# Antibody variants against a phage head-tail joining protein

A methionine, lying just past the end of a strand, offers a hydrophobic foothold in a largely polar site on the head-tail joining protein of an Escherichia phage. The binder is an antibody Fv. Nothing here is measured in a laboratory: structures and outcomes alike are computed.

Target: MADFDNLFDEAMSRADGAIRGVMGTEAKVMSGTLSGATLVGVFDDPENIGYAGAGIRVEGTSPTLFVKTSTVSQLQRMDTLTINGRQFWVDRVGPDDCGSCHIWLGNGTPPASSRRR

Starting Fv: VH: QVQLVQSGAEVKKPGSSVKVSCKASGGNFRDYVSHWVRQAPGQGLEWMGEINPYLDSIDYNQRFKGRVTITADESTSTAYMELSSLRSEDTAVYYCARSSIEHKPHLLDIWGQGTLVTVSS VL: DIVMTQTPLSLSVTPGQPASISCRSSQSDLPAGVKTYVHWYLQKPGQSPQLLIYENSKRASGVPDRFSGSGSGTDFTLKISRVEAEDVGVYYCMQALNGRYTFGQGTKLEIK

Predicted starting complex, target first:
């Protein structure tokens, strides 16, 4: 029993470290009513995946931030975020799914117009 | 090394307007939000507003809404603050300041030298 | 409207002694999972304000380690472990939230 408890505690410590590396990304809100605050969520950046793309085009993949829905109820399209020292903008706040949602992000500068001709 | 150099001190009569300039040397103008902060004699700091050339947005402290106008000229790396309908209580030192958009957002880490505006009859 | 309340408003300290300045934010409760920050500025006599501590506890470049910041939620503290003559000036806390930049009233630090 003591050996099992120690092994279990050790496994949870390693998993917690991995979770922090994946789960604990801070996004600084740069505009809107949450400007100045920080959101914590799971950031998925396809640019890191897209480097495998020597001669390969990566299409249709946007950066996302997965957060508690209550955190971002005031976020609007075109609001800007800084994540890991890089600028992003909110393209879409996804629907609530059991208290969590995805935020779909654009890279860099928000578009000058929200509509295409 | 970004430096902010403001226009010189001004003496104004009540009811007139003042326009203070803040020229940046170094850095890319679009990497920063420009802010205006004032300080009446013997008093604390009061934020007046900001202009963000990256987002093409302007935001004002509602206490000054209708009297303050903030503009910028990217080609000269200069921000401007104009305060109209001046009153004696507008006598203050007016500072420009900058916050970085990417590295340390929401921090007023670079300040101008200040511009004294005196409003007296 | 957010109000930042500093205490004390004036502080007279013997050189080499510690000093502590408190800052309280009136901010409304924010949604769970949202963090906010307080920043500290020093305005030395005749000078523009300069950044001292940012994001509650991080020291700006060139700031000695005798300066430290702590706190969360609505209560924040700036501490100077050993006050020196060059520390004279007015200390301001500031919070940036909802597009507003709100300073505390300032705490004037003098050498006794």
């Amino acid at each position: 029993m003591a050996d099992f408890d120690n092994l279990f505690d050790e496994a949870m410590s390693r998993a917690d470290g991995a979770i922090r590396g994946v789960m604990g990304t801070e996004a600084k809100v740069m505009s809107g009513t949450l400007s100045g605050a920080t959101l914590v969520g799971v950031f998925d950046d396809p640019e890191n995946i897209g480097y495998a793309g020597a001669g390969i085009r990566v299409e249709g993949t946007s950066p996302t931030l997965f957060v508690k829905t209550s955190t971002v109820s005031q976020l609007q399209r075109m609001d800007t975020l800084t994540i890991n020292g890089r600028q992003f903008w909110v393209d879409r706040v996804g629907p609530d799914d059991c208290g969590s949602c995805h935020i779909w992000l654009g890279n860099g500068t928000p578009p000058a117009s929200s509509r295409r001709r | 090394q970004v430096q902010l150099v403001q226009s010189g001190a001004e003496v104004k009569k009540p009811g007139s307007s003042v326009k203070v300039s803040c020229k940046a040397s170094g850095g890319n103008f679009r990497d920063y939000v420009s802010h205006w902060v004032r300080q009446a004699p013997g008093q604390g700091l009061e934020w007046m507003g900001e202009i963000n050339p990256y987002l093409d947005s302007i935001d004002y402290n509602q206490r000054f809404k209708g009297r303050v106008t903030i503009t910028a000229d990217e080609s000269t790396s200069t921000a401007y603050m104009e305060l109209s309908s001046l009153r004696s209580e507008d006598t203050a030192v007016y500072y420009c300041a900058r916050s970085s958009i990417e590295h340390k957002p929401h921090l007023l880490d670079i300040w101008g030298q200040g511009t004294l505006v005196t409003v007296s009859s | 409207d957010i109000v930042m309340t500093q205490t004390p408003l004036s502080l007279s300290v013997t050189p080499g002694q510690p000093a502590s300045i408190s800052c309280r934010s009136s901010q409304s409760d924010l949604p769970a999972g949202v963090k906010t920050y307080v920043h500290w500025y020093l305005q030395k006599p005749g000078q523009s304000p300069q950044l001292l501590i940012y994001e509650n506890s991080k020291r700006a470049s060139g700031v000695p380690d005798r300066f430290s910041g702590s706190g969360s939620g609505t209560d924040f503290t700036l501490k100077i472990s050993r006050v020196e003559a060059e520390d004279v000036g007015v200390y301001y806390c500031m919070q940036a939230l909802n597009g507003r930049y709100t300073f505390g009233q300032g705490t004037k630090l003098e050498i006794k």

Numbering is sequential along each chain, rather than by an antibody scheme. H: and L: mark the heavy and light chains, and target residues have no prefix.

At the start, H:P105 and H:H106 of CDR-H3 rest on that methionine, M30. The light chain pairs with the backbone of S35 and T38, and forms salt bridges from L:K35 to E26 and from L:E55 to K28. Each design is built on the current lead, initially this Fv.

## L:K35S

Upon L:K35S, the complex is predicted to form far less readily. The CDR-L1 lysine supplies both the E26 salt bridge and a backbone hydrogen bond to T38. With serine there is no reliable pose, so the cause cannot be traced, and lysine stays.

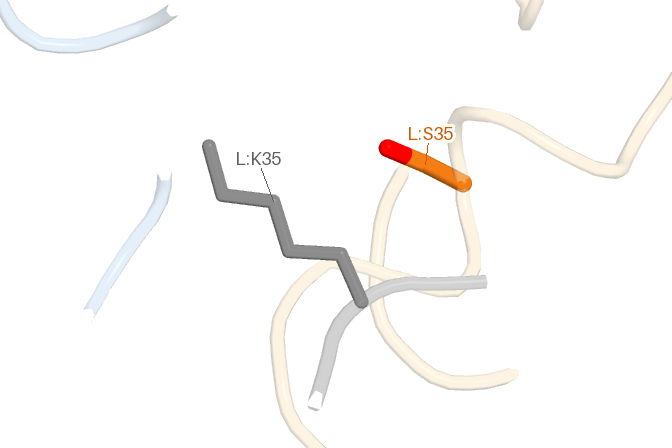
L:K35S, with the old binder overlaid on the new pose, the old side chain gray and the new orange; target residues, blue elsewhere, are too distant to draw. Only one of the repeated predictions is pictured each time, with dashes for its possible hydrogen bonds; the text follows the consensus of the predictions, so the two can differ.

## L:N98Q

Against the current lead, L:N98Q is predicted to bind slightly more weakly. This CDR-L3 position keeps its backbone bond to S35 but stops touching T33, while H:H106 loses its hydrogen bonds to V29 and G36. The longer amide may unsettle the neighbouring loop.

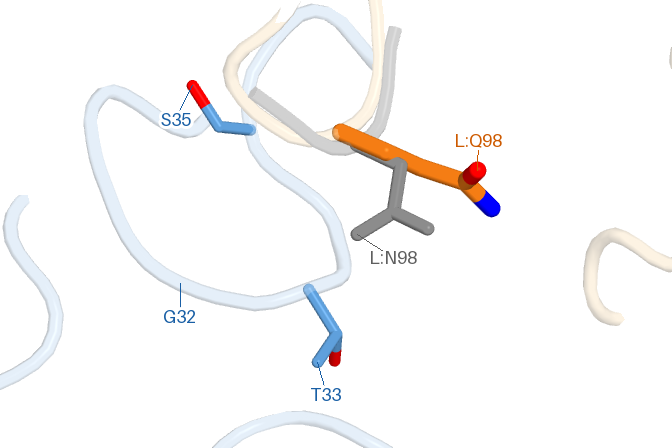
L:N98Q beside target G32, T33 and S35.

## H:I101Y

For H:I101Y, predicted binding is essentially unchanged. Isoleucine in CDR-H3 bonds to T82 through its backbone; tyrosine instead lies against M30 and Q87 and hydrogen-bonds to T80. The trade looks even, and isoleucine stays.

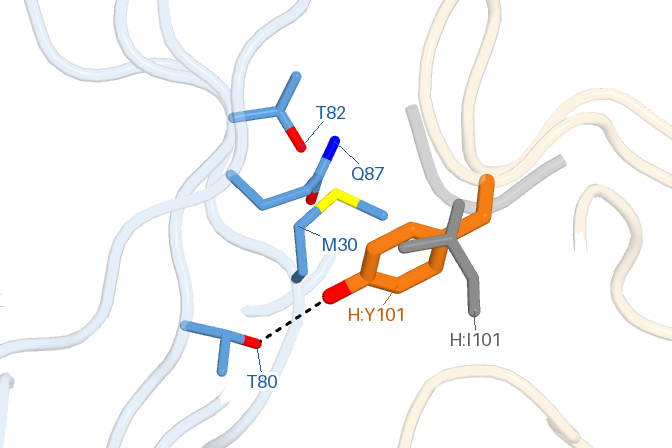
H:I101Y with target M30, T80, T82 and Q87.

## H:H106F

The binder with H:H106F is expected to bind more avidly than the current lead. Phenylalanine gives up histidine's hydrogen bonds to the V29 and G36 backbone but still covers M30 and G36. A nonpolar ring against methionine may repay that loss in this setting. The edit is carried forward.

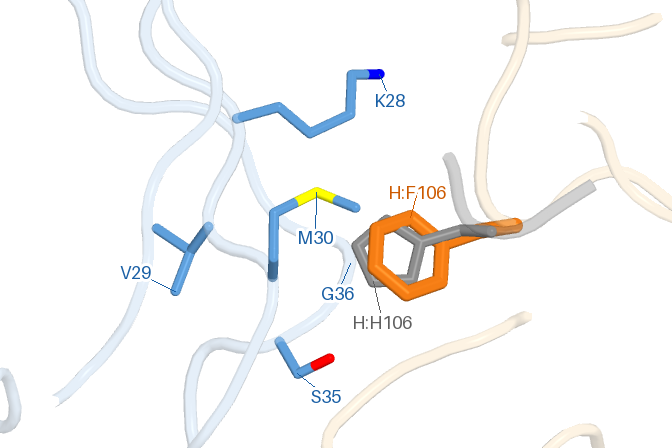
H:H106F among target K28, V29, M30, S35 and G36.

## H:E102S, H:F106H and L:K35V

With H:E102S, H:F106H and L:K35V, the modelled complex probably forms less readily. Serine settles against G85, which glutamate only grazes, and histidine regains its two hydrogen bonds. Valine keeps the T38 backbone pairing without the E26 salt bridge. The pose also shifts, so no single edit can be blamed, and none is kept.

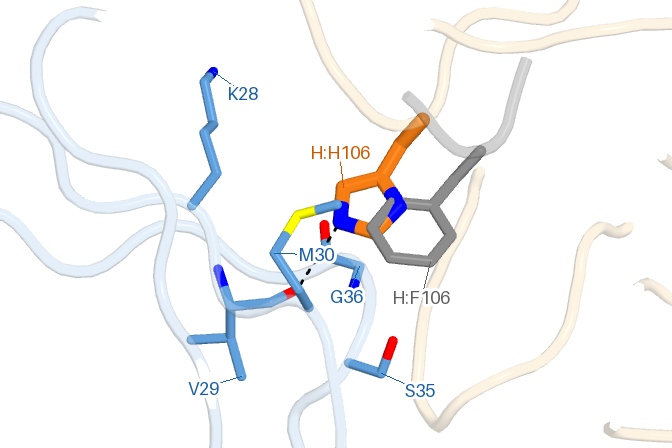
H:F106H near target V29, M30, S35 and G36.

## H:Y54S

Compared with the current lead, H:Y54S is predicted to bind slightly tighter. The CDR-H2 tyrosine leans on Q87, whereas serine makes no lasting contact, and elsewhere L:P31 gains contact with S70. Shedding the ring may let the Fv seat more comfortably. This becomes the current lead.

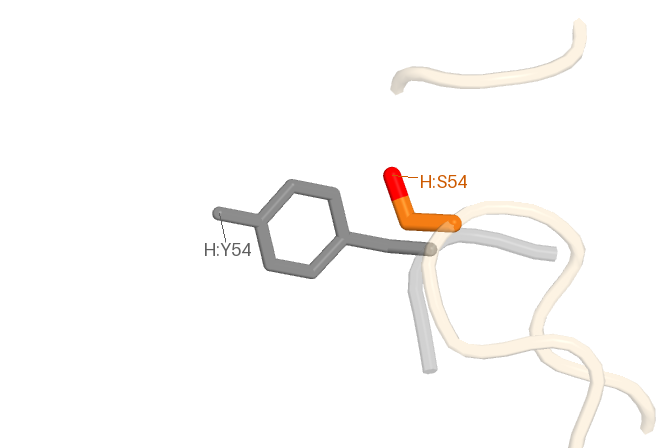
H:Y54S, with the old binder overlaid on the new pose and no target residue near enough to draw.

## H:F106H

For H:F106H alone, computed binding stays about level. Histidine recovers the V29 and G36 bonds and H:S54 bonds to Q87, but L:P31 leaves S70 and T71, and L:Y37 loses its T38 hydrogen bond. Phenylalanine stays, though its advantage apparently depends on the surrounding sequence.

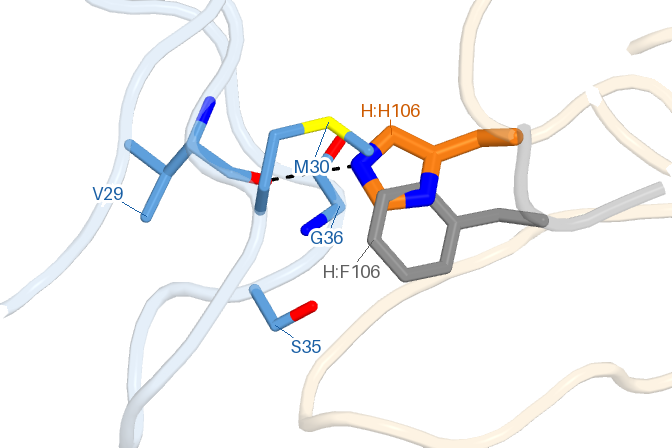
H:F106H against target V29, M30, S35 and G36.

## H:D56Q, H:F106T and L:Y37K

The binder with H:D56Q, H:F106T and L:Y37K is expected to bind far less avidly. Two aromatic rings go at once, one from M30 and one from T38, along with an aspartate that only brushes R117. Lost packing is a plausible cause, but the pose is unreliable and the edits cannot be separated.

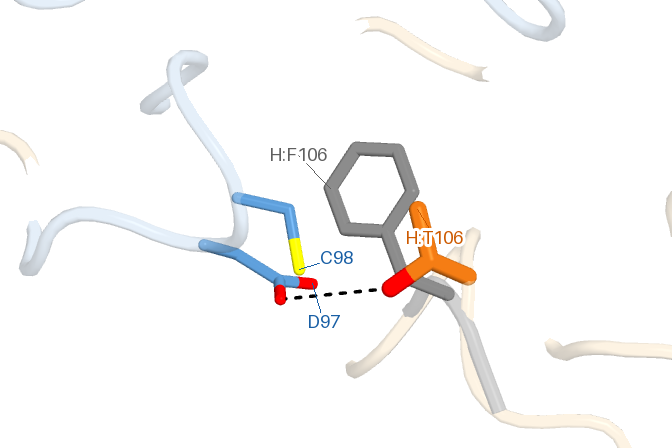
H:F106T, with the old binder overlaid on the new pose, near target D97 and C98.

## L:K35E

Upon L:K35E, the complex is predicted to form much less readily. An acid replaces the lysine that pairs with E26, and no dependable pose emerges. Repulsion may contribute, although neutral serine fares badly too, so it cannot be the whole account.

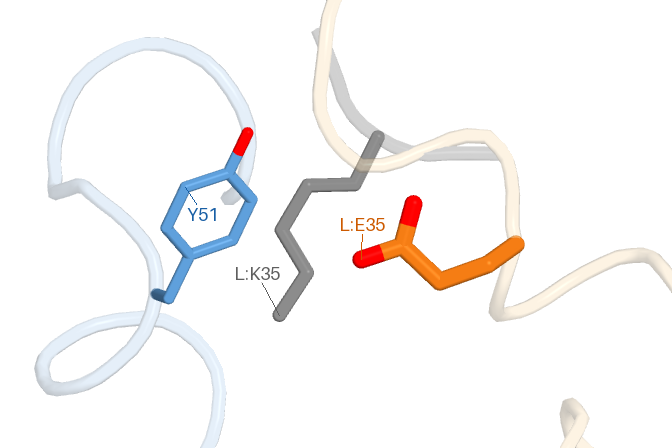
L:K35E, with the old binder overlaid on the new pose, near target Y51.

## L:K35Q

L:K35Q and the current lead are predicted to bind about equally. Glutamine loses the E26 salt bridge yet preserves the T38 backbone pairing. The positive charge therefore looks dispensable, and its loss alone does not explain the serine result. The current lead stands.

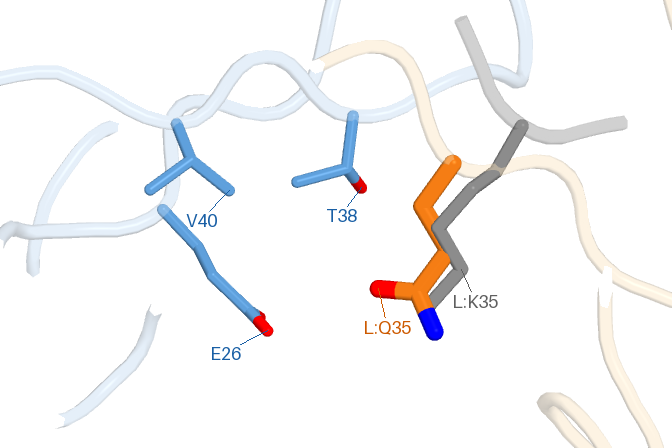
L:K35Q beside target E26, T38 and V40.

## L:Y37H

For L:Y37H, modelled binding holds roughly steady. Like the CDR-L1 tyrosine, histidine rests on T38 and hydrogen-bonds to it, suggesting that a smaller polar ring can do the same job. Tyrosine is retained.

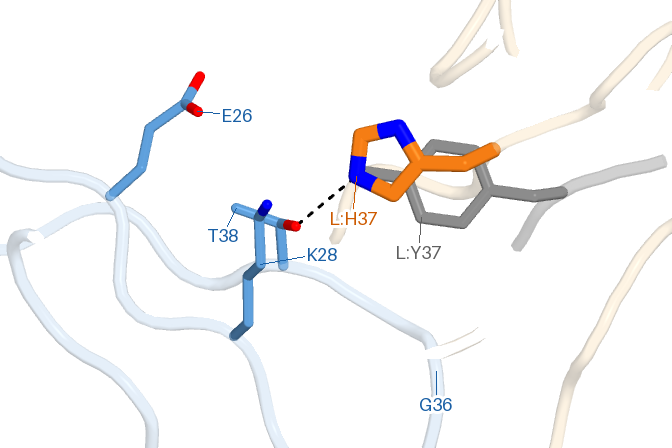
L:Y37H with target E26, K28, G36 and T38.

## L:A32E

The binder with L:A32E is expected to bind about as avidly as the current lead. Alanine in CDR-L1 scarcely reaches K68, S70 and T71. Glutamate lies against K68 without forming a salt bridge, while L:P31 loses S70 and T71, perhaps cancelling any gain. The edit is not adopted here.

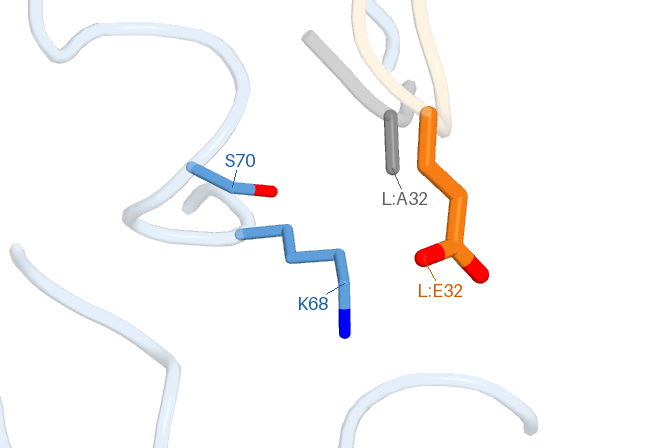
L:A32E beside target K68 and S70.

## L:A32W

Upon L:A32W, the modelled complex forms less readily. Tryptophan reaches beyond alanine to meet R20 and K68, and L:P31 again leaves S70 and T71. Glutamate shares that loss without a penalty, so the bulky indole may simply suit this basic patch less well.

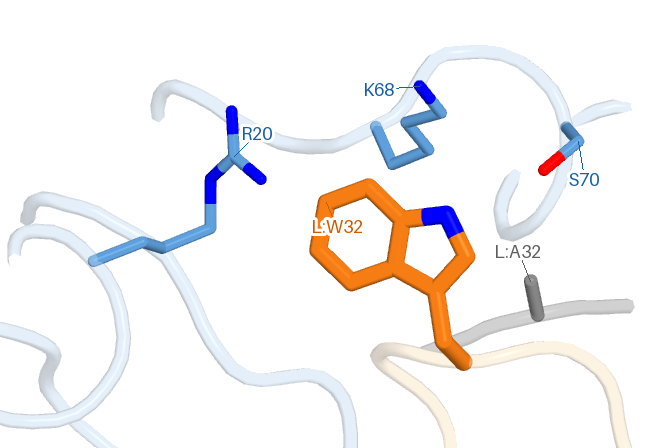
L:A32W with target R20, K68 and S70.

## H:F106H, L:A32E and L:K35V

Against the current lead, the design combining H:F106H, L:A32E and L:K35V is predicted to bind tighter. Histidine restores the V29 and G36 bonds while staying on M30. Glutamate meets K68 and bonds to T71 through its own backbone. Valine drops the E26 salt bridge but holds the T38 pairing, which its preference for extended backbone may suit.

The first two edits are each neutral on this background and valine is never tested alone, so credit belongs to the combination. All three are carried forward.

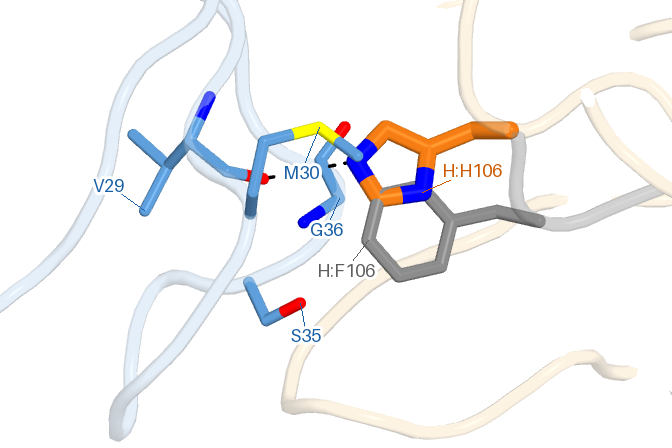
H:F106H amid target V29, M30, S35 and G36.

## L:Y37K

For L:Y37K, predicted binding remains much the same. In the current lead, tyrosine now hydrogen-bonds to E26 and touches both E26 and T38. Lysine keeps the T38 contact and forms a salt bridge with E26, but approaches the positive K28. Attraction and repulsion may balance, and tyrosine stays.

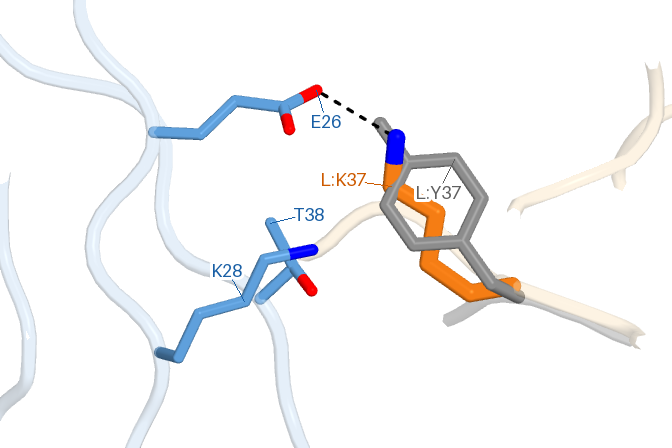
L:Y37K beside target E26, K28 and T38.

## H:I101Q

The binder with H:I101Q is expected to bind less avidly. Isoleucine's backbone bond to T82 and its contact with Q87 disappear, and glutamine only skims M30 and T82. Given the earlier tolerance of tyrosine, this position seems to need a substantial nonpolar surface.

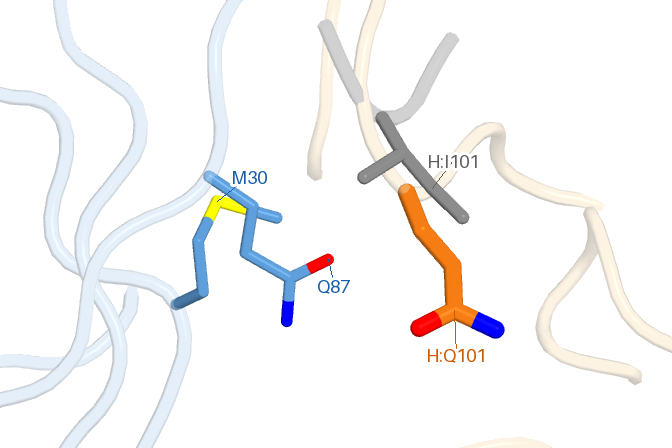
H:I101Q near target M30 and Q87.

## H:E102K, L:E32H and L:V35H

With H:E102K, L:E32H and L:V35H, the complex is predicted to form far less readily. In the current lead, H:E102 touches G85, L:E32 engages K68 and T71, and L:V35 pairs with T38. The variant has no trustworthy pose, so contacts cannot say which edit is responsible.

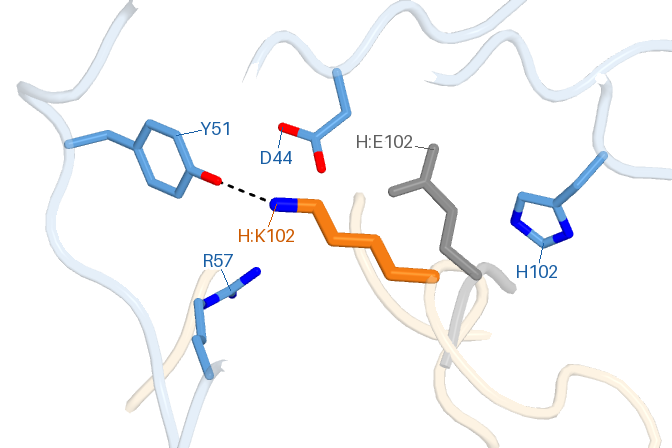
H:E102K, with the old binder overlaid on the new pose, near target D44, Y51, R57 and H102.

## L:Y37R

Compared with the current lead, L:Y37R is predicted to bind slightly more weakly. Like lysine, arginine replaces tyrosine's E26 hydrogen bond with a salt bridge and comes close to K28. Unlike lysine, it loses the packing against T38, which may tip the balance. Tyrosine remains.

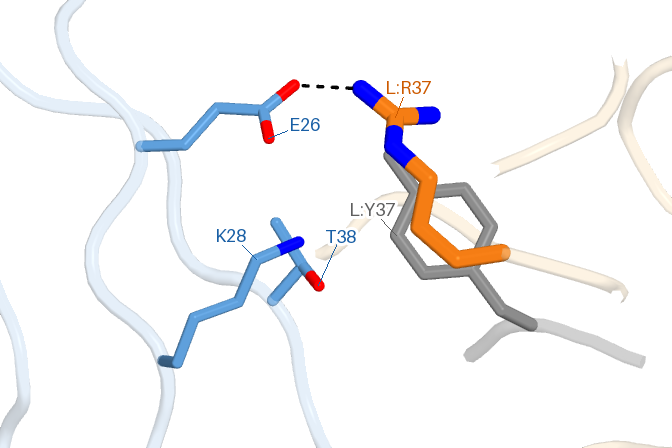
L:Y37R beside target E26, K28 and T38.

## The resulting design and what the target wants

The best design overall carries H:Y54S, L:A32E and L:K35V, with H:H106 as at the start. It is predicted to bind far better than the starting Fv, with moderate confidence in the modelled interface.

Final Fv: VH: QVQLVQSGAEVKKPGSSVKVSCKASGGNFRDYVSHWVRQAPGQGLEWMGEINPSLDSIDYNQRFKGRVTITADESTSTAYMELSSLRSEDTAVYYCARSSIEHKPHLLDIWGQGTLVTVSS VL: DIVMTQTPLSLSVTPGQPASISCRSSQSDLPEGVVTYVHWYLQKPGQSPQLLIYENSKRASGVPDRFSGSGSGTDFTLKISRVEAEDVGVYYCMQALNGRYTFGQGTKLEIK

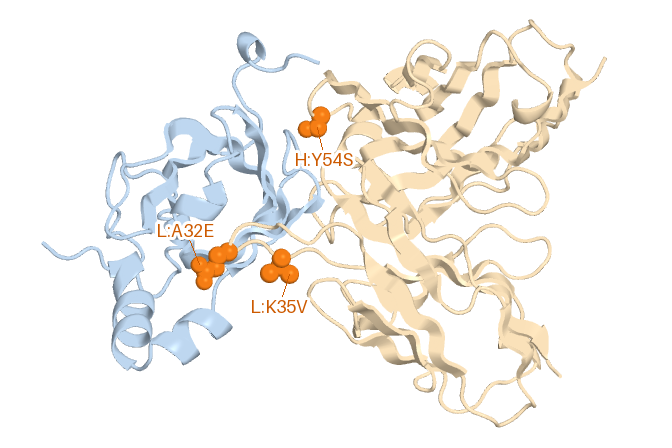
The whole final complex, with the target pale blue, the binder pale orange and side chains that differ from the start as orange spheres.

The predictions favor a light chain that pairs with the target's backbone: L:G33 with V40, L:V35 with T38, and L:N98 and L:G99 with S35. At L:35, lysine, glutamine and, in a suitable combination, valine all serve; serine and glutamate are best avoided. Facing K68, L:32 accepts alanine or glutamate more readily than tryptophan.

On the heavy chain, they favor a histidine or phenylalanine ring at H:106, joining H:P105 over M30. H:101 does better with isoleucine or tyrosine than with glutamine, and serine has a slight edge over tyrosine at H:54.

Around E26 and K28, the predictions retain the salt bridge from L:E55 to K28 and favor a side chain at L:37 that stays against T38, as tyrosine, histidine and lysine do. Adding positive charge there brings no predicted gain, probably because reaching E26 also means approaching K28.